A binder for this site on an L,D-transpeptidase-like protein from Pseudomonadota has to satisfy two kinds of chemistry at once. Aromatic rings offer surface that is profitably buried, but among them lie charged groups, which are costly to strip of water unless they receive a partner. The binder here is a nanobody, altered by mutations that a script chooses. Every structure and every outcome comes from computation, and none has been measured at the bench.

The target sequence: MLAVLLAACSPLQSSSTRTPTIVDAPVSPGRADAILVEKGQRRLSLLQGGRVLKSYKVSLGRNPVGDKLEEGDGRTPEGDYFIDWRKPNSAYYKALHVSYPHRSDYYDAREAGRSPGGAIMIHGLPNKRPNATWMRNIDWTEGCIAVTNTEMDEIWRSVRDGTPIRIVP

The starting nanobody: EVQLVESGGGLVQPGGSLRLSCAASGFTFDDYIDSWVRQAPGKGLEWIGRIDSDGDTDYNPSLKSLVTISRDNSKNTLYLQMNSLRAEDTATYYCARVDEDGDTGTYIWGQGTTVTVSS

Predicted complex (target, then binder):
Amino acid sequence: MLAVLLAACSPLQSSSTRTPTIVDAPVSPGRADAILVEKGQRRLSLLQGGRVLKSYKVSLGRNPVGDKLEEGDGRTPEGDYFIDWRKPNSAYYKALHVSYPHRSDYYDAREAGRSPGGAIMIHGLPNKRPNATWMRNIDWTEGCIAVTNTEMDEIWRSVRDGTPIRIVP
Amino acid sequence: EVQLVESGGGLVQPGGSLRLSCAASGFTFDDYIDSWVRQAPGKGLEWIGRIDSDGDTDYNPSLKSLVTISRDNSKNTLYLQMNSLRAEDTATYYCARVDEDGDTGTYIWGQGTTVTVSS
Repeated sequence: MLAVLLAACSPLQSSSTRTPTIVDAPVSPGRADAILVEKGQRRLSLLQGGRVLKSYKVSLGRNPVGDKLEEGDGRTPEGDYFIDWRKPNSAYYKALHVSYPHRSDYYDAREAGRSPGGAIMIHGLPNKRPNATWMRNIDWTEGCIAVTNTEMDEIWRSVRDGTPIRIVP
Repeated sequence: EVQLVESGGGLVQPGGSLRLSCAASGFTFDDYIDSWVRQAPGKGLEWIGRIDSDGDTDYNPSLKSLVTISRDNSKNTLYLQMNSLRAEDTATYYCARVDEDGDTGTYIWGQGTTVTVSS
């Protein structure tokens, strides 16, 4: 047997458990009441009543350490925000908008003559590369929080507009 | 150049009603998402709801029975109608606007108007 199977060689198992685990059961529509993004862990968690329903590996902005201060800095913001609207037809599949900048960030930047930036989203992969799951292993955005398209569908169904999101280092 | 200015705040008794306005200027009229947000003393921001370019609204479920958001495009003005006010509705109320069609638009904030609900 060819298998020699050893083949085994092909460790199914192999593909490794390092890949972020997708929970077997899909998250019910509208079930999440909060989102937590842990930047250092590259992890987005959907919560209900303080309990984790499901977690996803995320890509962040290309300069992932430190709070976003201005347009173009490549940083993902930190702080307490909410999901305030959404784009079903994004250049990155689907997108949930994060309410960055905070009012204080907006006025601080305006006083300094700078733009705080905007358009911070949770979104999928680029439409030209819908199956490029390897991108989850690098921080490739300009500040957005990216997941795969399958993961984005789950988040999309689970999160209502108005849902609070906390983004921590 | 672009500006949002809230007005209509003040002192109101419990059970009362109040309509807040948010006047927009300096914007080219286009497809916007407009939101109302509030901050009670010592608390974080709380999302009240939004109105999209088609007039469709969505609300924070905990506030839905108290509030109605509308917009009059001919006056470039967003409204928040609040009814049956309670002391816990004491807060500074802000409006905010973002370009619905852009992936790049900056969120624009008003300066806020304060509502105090007190006997």

Residues are numbered sequentially along each chain, without an antibody numbering scheme. Each variant is made from, and compared with, the best design so far, called the parent sequence.

The mutation I33F replaces a CDR1 isoleucine that rests on target Trp85. Introduced into the binder, it gives a predicted affinity that is compromised. The variant cannot be placed on the target with confidence, so its contacts are unknown, but the phenyl ring may be too large for the space beside the indole.

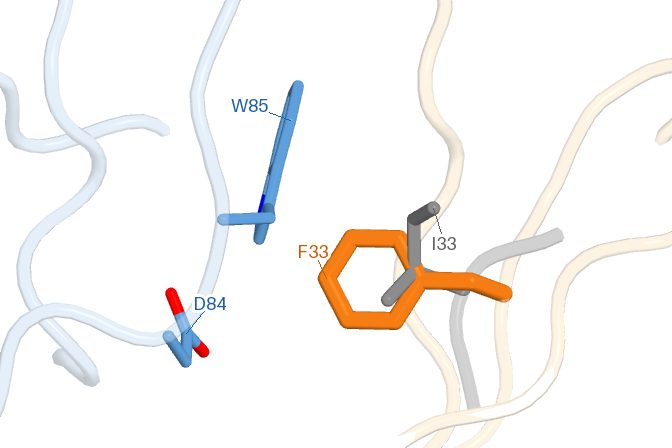
I33F beside target Asp84 and Trp85, with the old side chain gray, the new one orange and the target's residues blue. In every panel, a dashed line is a polar contact in that particular model; the description keeps to bonds found in a majority of the models.

Binder Val98, in CDR3, also lies against target Trp85, and V98T exchanges one of its methyl groups for a hydroxyl. The variant shows essentially no change in computed affinity and is not kept. Threonine, nearly the same shape as valine, preserves the contact. New salt bridges elsewhere, from binder Glu1 to target Arg110 and binder Asp101 to target Lys87, bring no evident benefit.

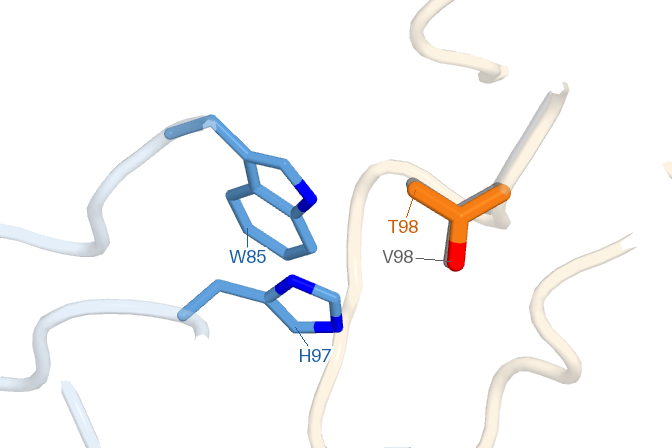
V98T with target Trp85 and His97.

D58K reverses the charge of a CDR2 aspartate that sits near another carboxylate, that of target Asp161. Against the parent sequence, it is predicted to leave binding about unchanged, and the aspartate stays. The lysine only grazes Asp161 and forms no salt bridge, which suggests that the original repulsion costs little.

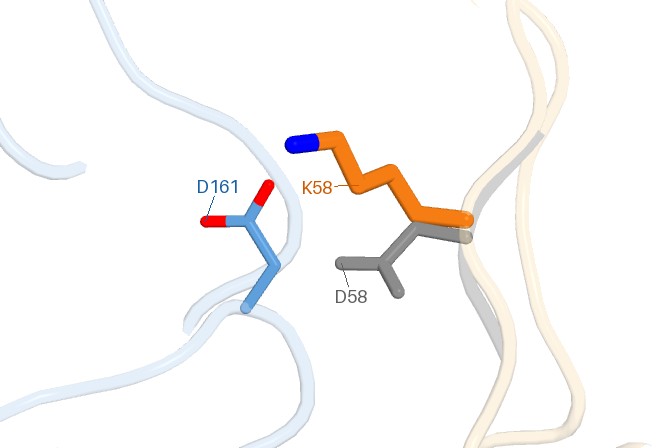
D58K with target Asp161.

In CDR3, E100T shortens and neutralizes a glutamate that makes only glancing contact with target Trp85 and Lys87. In terms of modelled binding, it makes the nanobody superior to the parent sequence, and it is carried forward. Thr100 settles against Trp85, while binder Arg50 gives up its packing on that ring for packing on target Asp161. A compact side chain with a methyl group probably suits the indole better than a carboxylate that needs hydration.

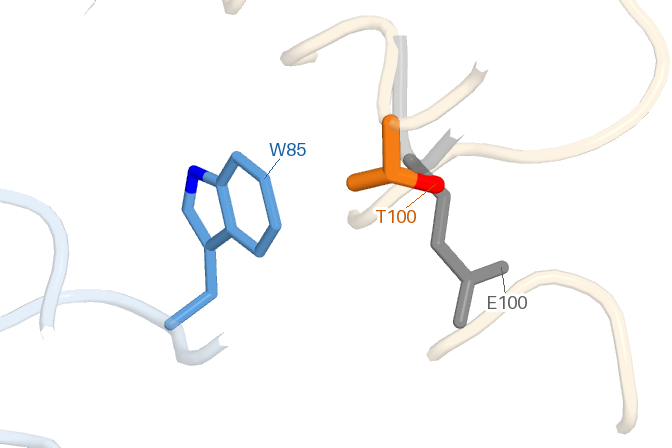
E100T with target Trp85.

V98W and D103G arrive together in CDR3, replacing the valine on target Trp85 and an aspartate that forms a salt bridge with target Lys87. The pair gives a predicted affinity that is conserved, and neither mutation is retained. The nanobody shifts, and Trp98 reaches target Trp85, His97, Gly118 and Ala119. Gly103 holds no steady contact, however, and binder Thr100 comes off Trp85. Gains and losses may cancel, although the two mutations cannot be judged separately.

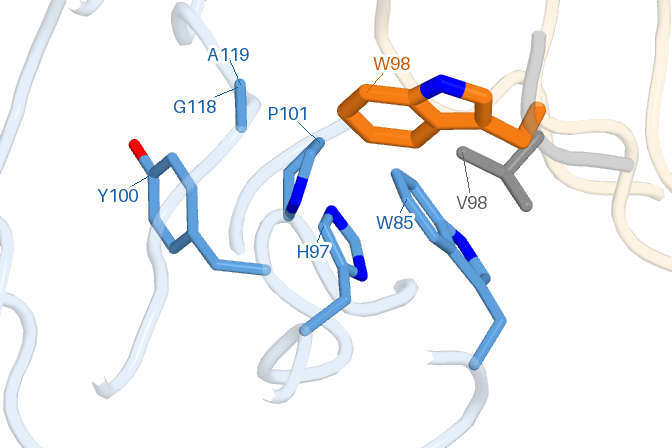
V98W with target Trp85, His97, Tyr100, Pro101, Gly118 and Ala119.

R50N puts a short, neutral amide in place of the CDR2 arginine that lies against target Asp161 and pairs with its charge. The variant shows a large loss in computed affinity. No reliable pose emerges, and the likely cause is that asparagine has neither the charge nor the reach to maintain the salt bridge.

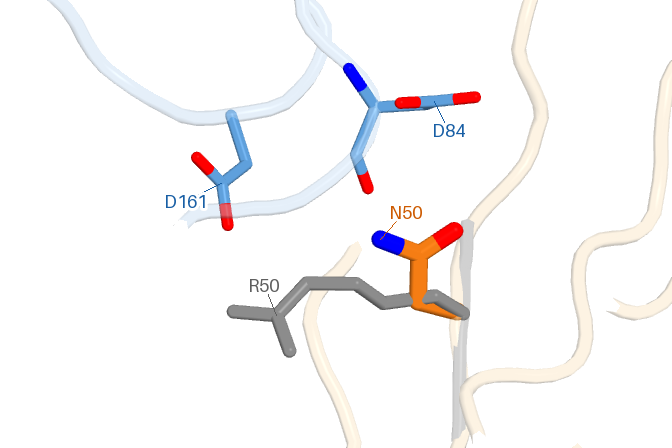
R50N, laid onto the pose of the parent sequence, with target Asp84 and Asp161.

T104S removes a methyl group from a CDR3 threonine that just brushes target Ala119. It is predicted to leave binding as it was, and is set aside. Serine makes similarly faint contact with target Gly118 and Ala119, so the methyl group appears to contribute little.

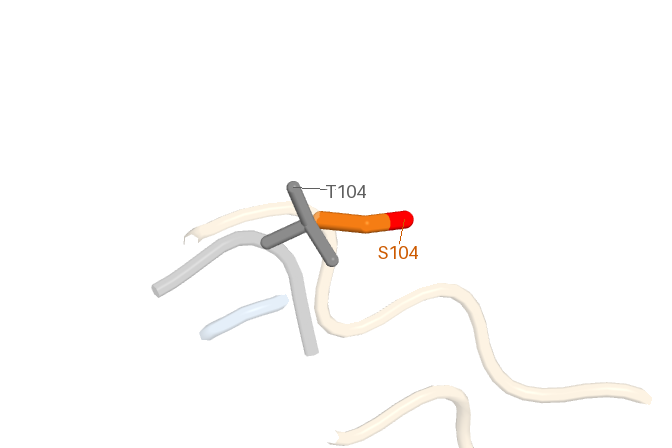
T104S, with no target residue near enough to be drawn.

V98F, made alone, substitutes a phenyl ring for the binder valine on target Trp85. In expected binding, the result is inferior to the parent sequence, and its position on the target is uncertain. Size alone is an incomplete explanation, since the larger tryptophan is tolerated alongside D103G. That glycine, or the shift in pose, may have made room that phenylalanine does not find.

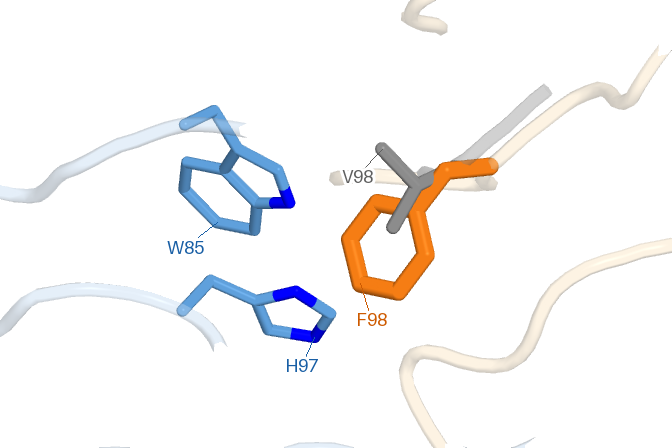
V98F with target Trp85 and His97.

I33V trims one carbon from the CDR1 isoleucine that meets target Trp85. Introduced into the binder, it gives a predicted affinity that is improved, and it joins E100T in the parent sequence. Valine keeps the contact with the indole, while some others lapse, including the salt bridge from binder Asp103 to target Lys87. The contacts do not explain the gain, though a smaller branched side chain may seat more easily.

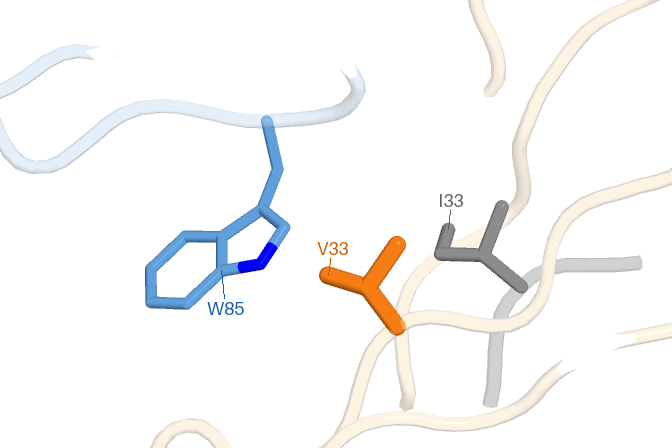
I33V with target Trp85.

R50N is now made in the Val33 background, where the binder's arginine still pairs with target Asp161. The computed loss in affinity is again large, and again no pose is trustworthy. The same result in both backgrounds points to the ion pair as an anchor of the interface.

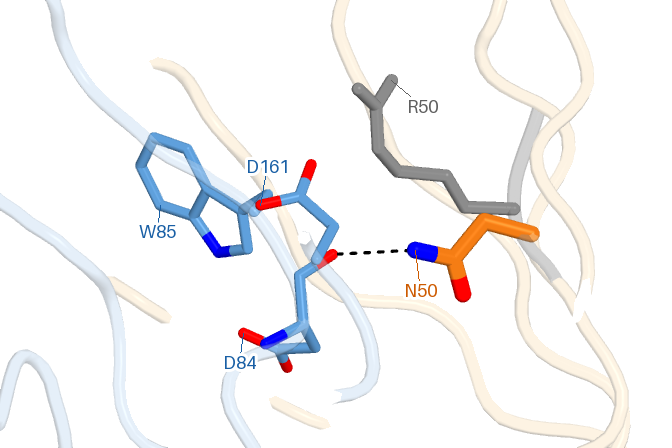
R50N with target Asp84, Trp85 and Asp161.

R50K exchanges the guanidinium group facing target Asp161 for an ammonium group. Against the parent sequence, it is predicted to leave an equally good binder, and arginine is retained. Lysine forms the salt bridge, lies along Asp161 and donates a hydrogen bond to the backbone of target Asp84. Read with the asparagine variants, this implies that the position needs a positive charge on a long side chain, and that either basic residue will serve.

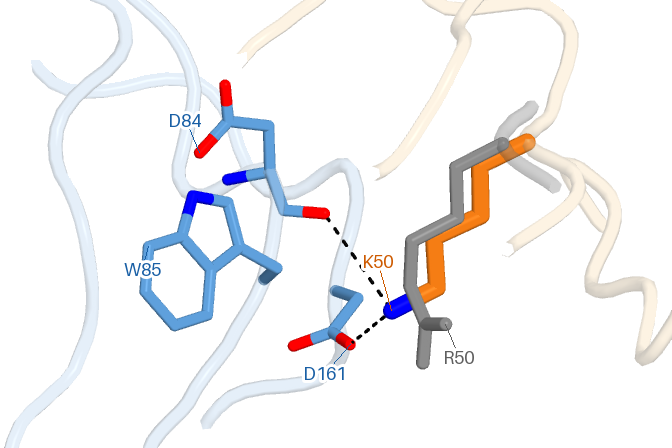
R50K with target Asp84, Trp85 and Asp161.

F29Y adds a hydroxyl to a CDR1 phenylalanine that has no lasting contact with the target. Modelled binding is on par with the parent sequence, which stands. The tyrosine likewise finds no steady partner, as would be expected of a position outside the working interface.

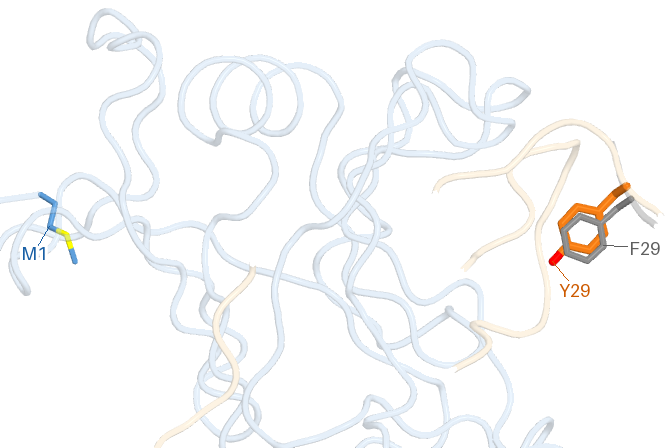
F29Y with target Met1.

V33L lengthens the binder side chain on target Trp85 and moves its branch point one carbon outward. The mutation gives a predicted affinity that is compromised. Leucine still meets the indole, but the nanobody shifts its pose. With valine ahead of isoleucine, and leucine and phenylalanine both unfavorable, the site seems to prefer a small residue branched close to the backbone.

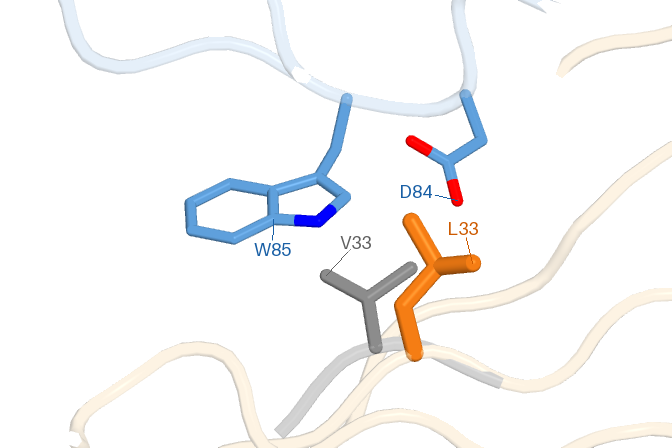
V33L with target Asp84 and Trp85.

G102S gives a side chain to a CDR3 glycine that scarcely reaches target Pro11. The variant shows a large gain in computed affinity and becomes the parent sequence. Ser102 merely skims target Leu6, and binder Tyr107 regains contact with target Ser99. These changes do not account for the effect, since the same Ser99 contact returns with R50K and F29Y to no advantage. One possibility is that replacing a flexible glycine steadies the loop in a useful conformation.

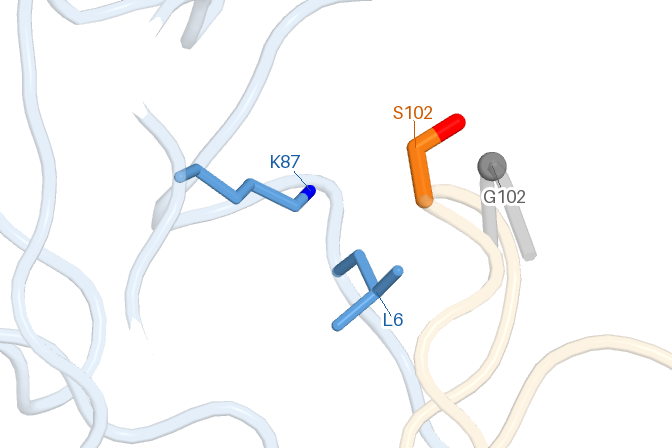
G102S with target Leu6 and Lys87.

S35Q extends a CDR1 serine that lies just within reach of target Asp84. Against the parent sequence, it is predicted to leave a much poorer binder. Yet the glutamine both presses against Asp84 and forms a hydrogen bond with it. Crowding, or the cost of taking water from the carboxylate, may outweigh what the new bond returns.

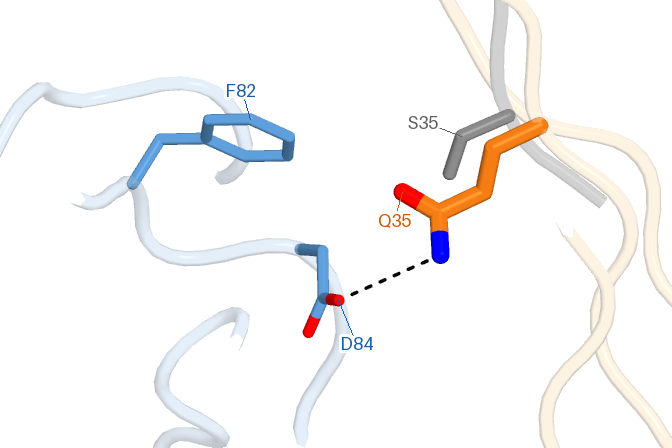
S35Q with target Phe82 and Asp84.

V33L is next combined with Y107N. Binder Val33 rests on target Trp85, while binder Tyr107, in CDR3, hydrogen-bonds to target Asp84 and nestles among target His97, Ser99, Tyr100 and Pro101. In expected binding, the double variant is far inferior to the parent sequence. Leu33 hardly meets Asp84 or Trp85, and Asn107 keeps the hydrogen bond but packs only against Ser99. Because V33L alone is already harmful in an earlier background, the blame cannot be cleanly divided, but the lost aromatic surface probably adds to the damage.

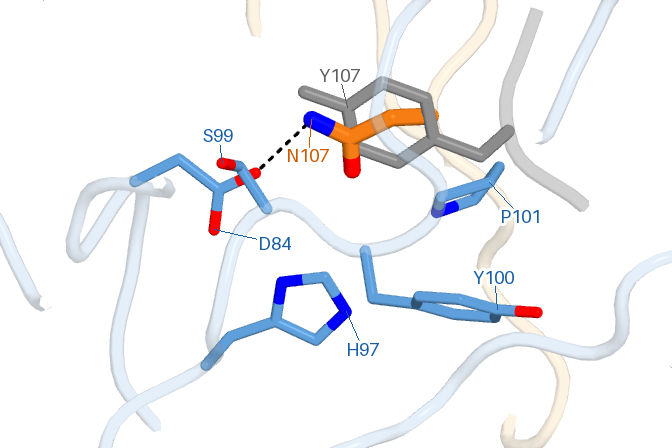
Y107N with target Asp84, His97, Ser99, Tyr100 and Pro101.

V98S and D99E alter neighbors in CDR3, the valine against target Trp85 and an aspartate with no persistent target contact. Together they give a predicted affinity that is improved, and both are carried forward. Ser98 stays against Trp85 and adds a hydrogen bond to it, whereas Glu99 touches it only lightly. The new bond, which threonine at position 98 did not form, is a plausible source of the gain, but no variant isolates either mutation.

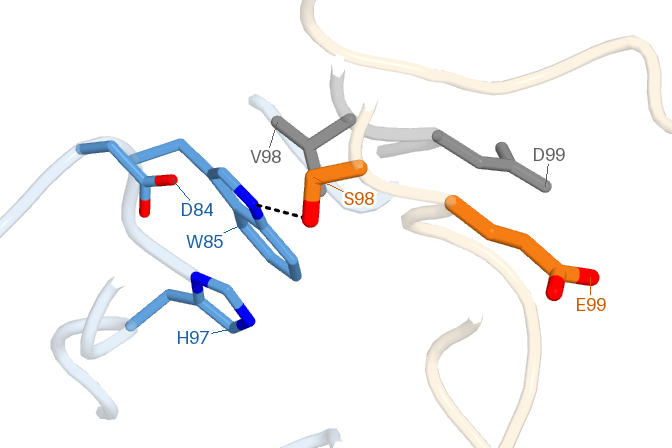
V98S and D99E with target Asp84, Trp85 and His97.

D103E adds a methylene to a CDR3 aspartate that by now only grazes target Leu5 and Ala119. The variant shows no appreciable change in computed affinity and is not adopted. Glutamate remains in slight contact with Ala119, and elsewhere binder Asp58 loses a salt bridge to target Arg160. Side-chain length seems to matter little at this peripheral position.

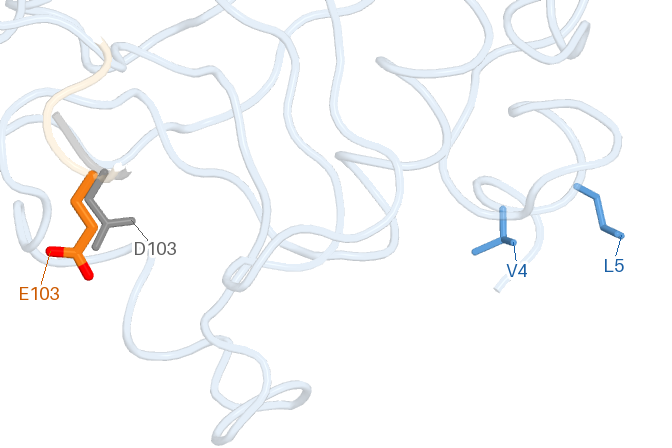
D103E with target Val4 and Leu5.

The best design overall carries I33V, V98S, D99E, E100T and G102S. It is predicted to bind far better than the starting nanobody, and its interface is modelled with confidence.

Its sequence: EVQLVESGGGLVQPGGSLRLSCAASGFTFDDYVDSWVRQAPGKGLEWIGRIDSDGDTDYNPSLKSLVTISRDNSKNTLYLQMNSLRAEDTATYYCARSETDSDTGTYIWGQGTTVTVSS

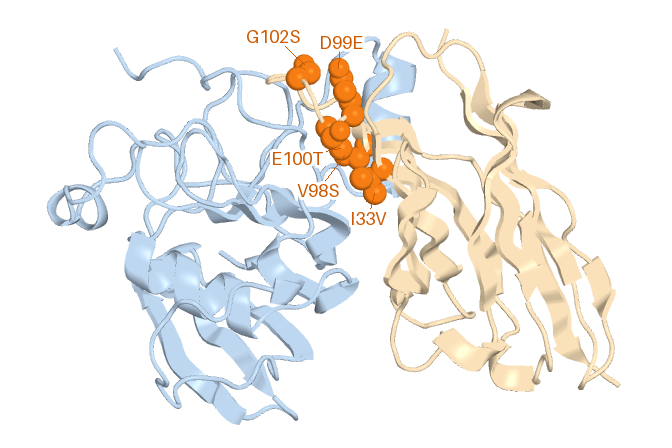
The whole final complex, with the target pale blue, the binder pale orange and the side chains that differ from the start shown as orange spheres.

The predictions favor a binder that surrounds target Trp85 with small side chains: valine at 33, threonine at 100 and a hydrogen-bonding serine at 98, the last tested only together with Glu99. They favor a long, positively charged residue at binder position 50, arginine or lysine, to pair with target Asp161. They also strongly prefer serine to glycine at binder position 102, although it makes little direct contact.

Much of the remaining modelled interface is aromatic or hydrophobic. Binder Tyr107 covers target His97 and Ser99 through Pro101, and its ring appears worth keeping. In the framework, Val37, Leu45 and Trp47 gather around target Phe82, while binder Trp109 lies against target His102, Arg103 and Tyr106, though no mutation tests these framework contacts.

The predictions disfavor leucine or phenylalanine at binder position 33, phenylalanine at 98, glutamine at 35 and a short, neutral residue at 50. The substitutions tried at 29, 58, 103 and 104 make little difference. On this surface, a preserved ion pair and a comfortable fit around the target's tryptophan appear to count for more than added contact.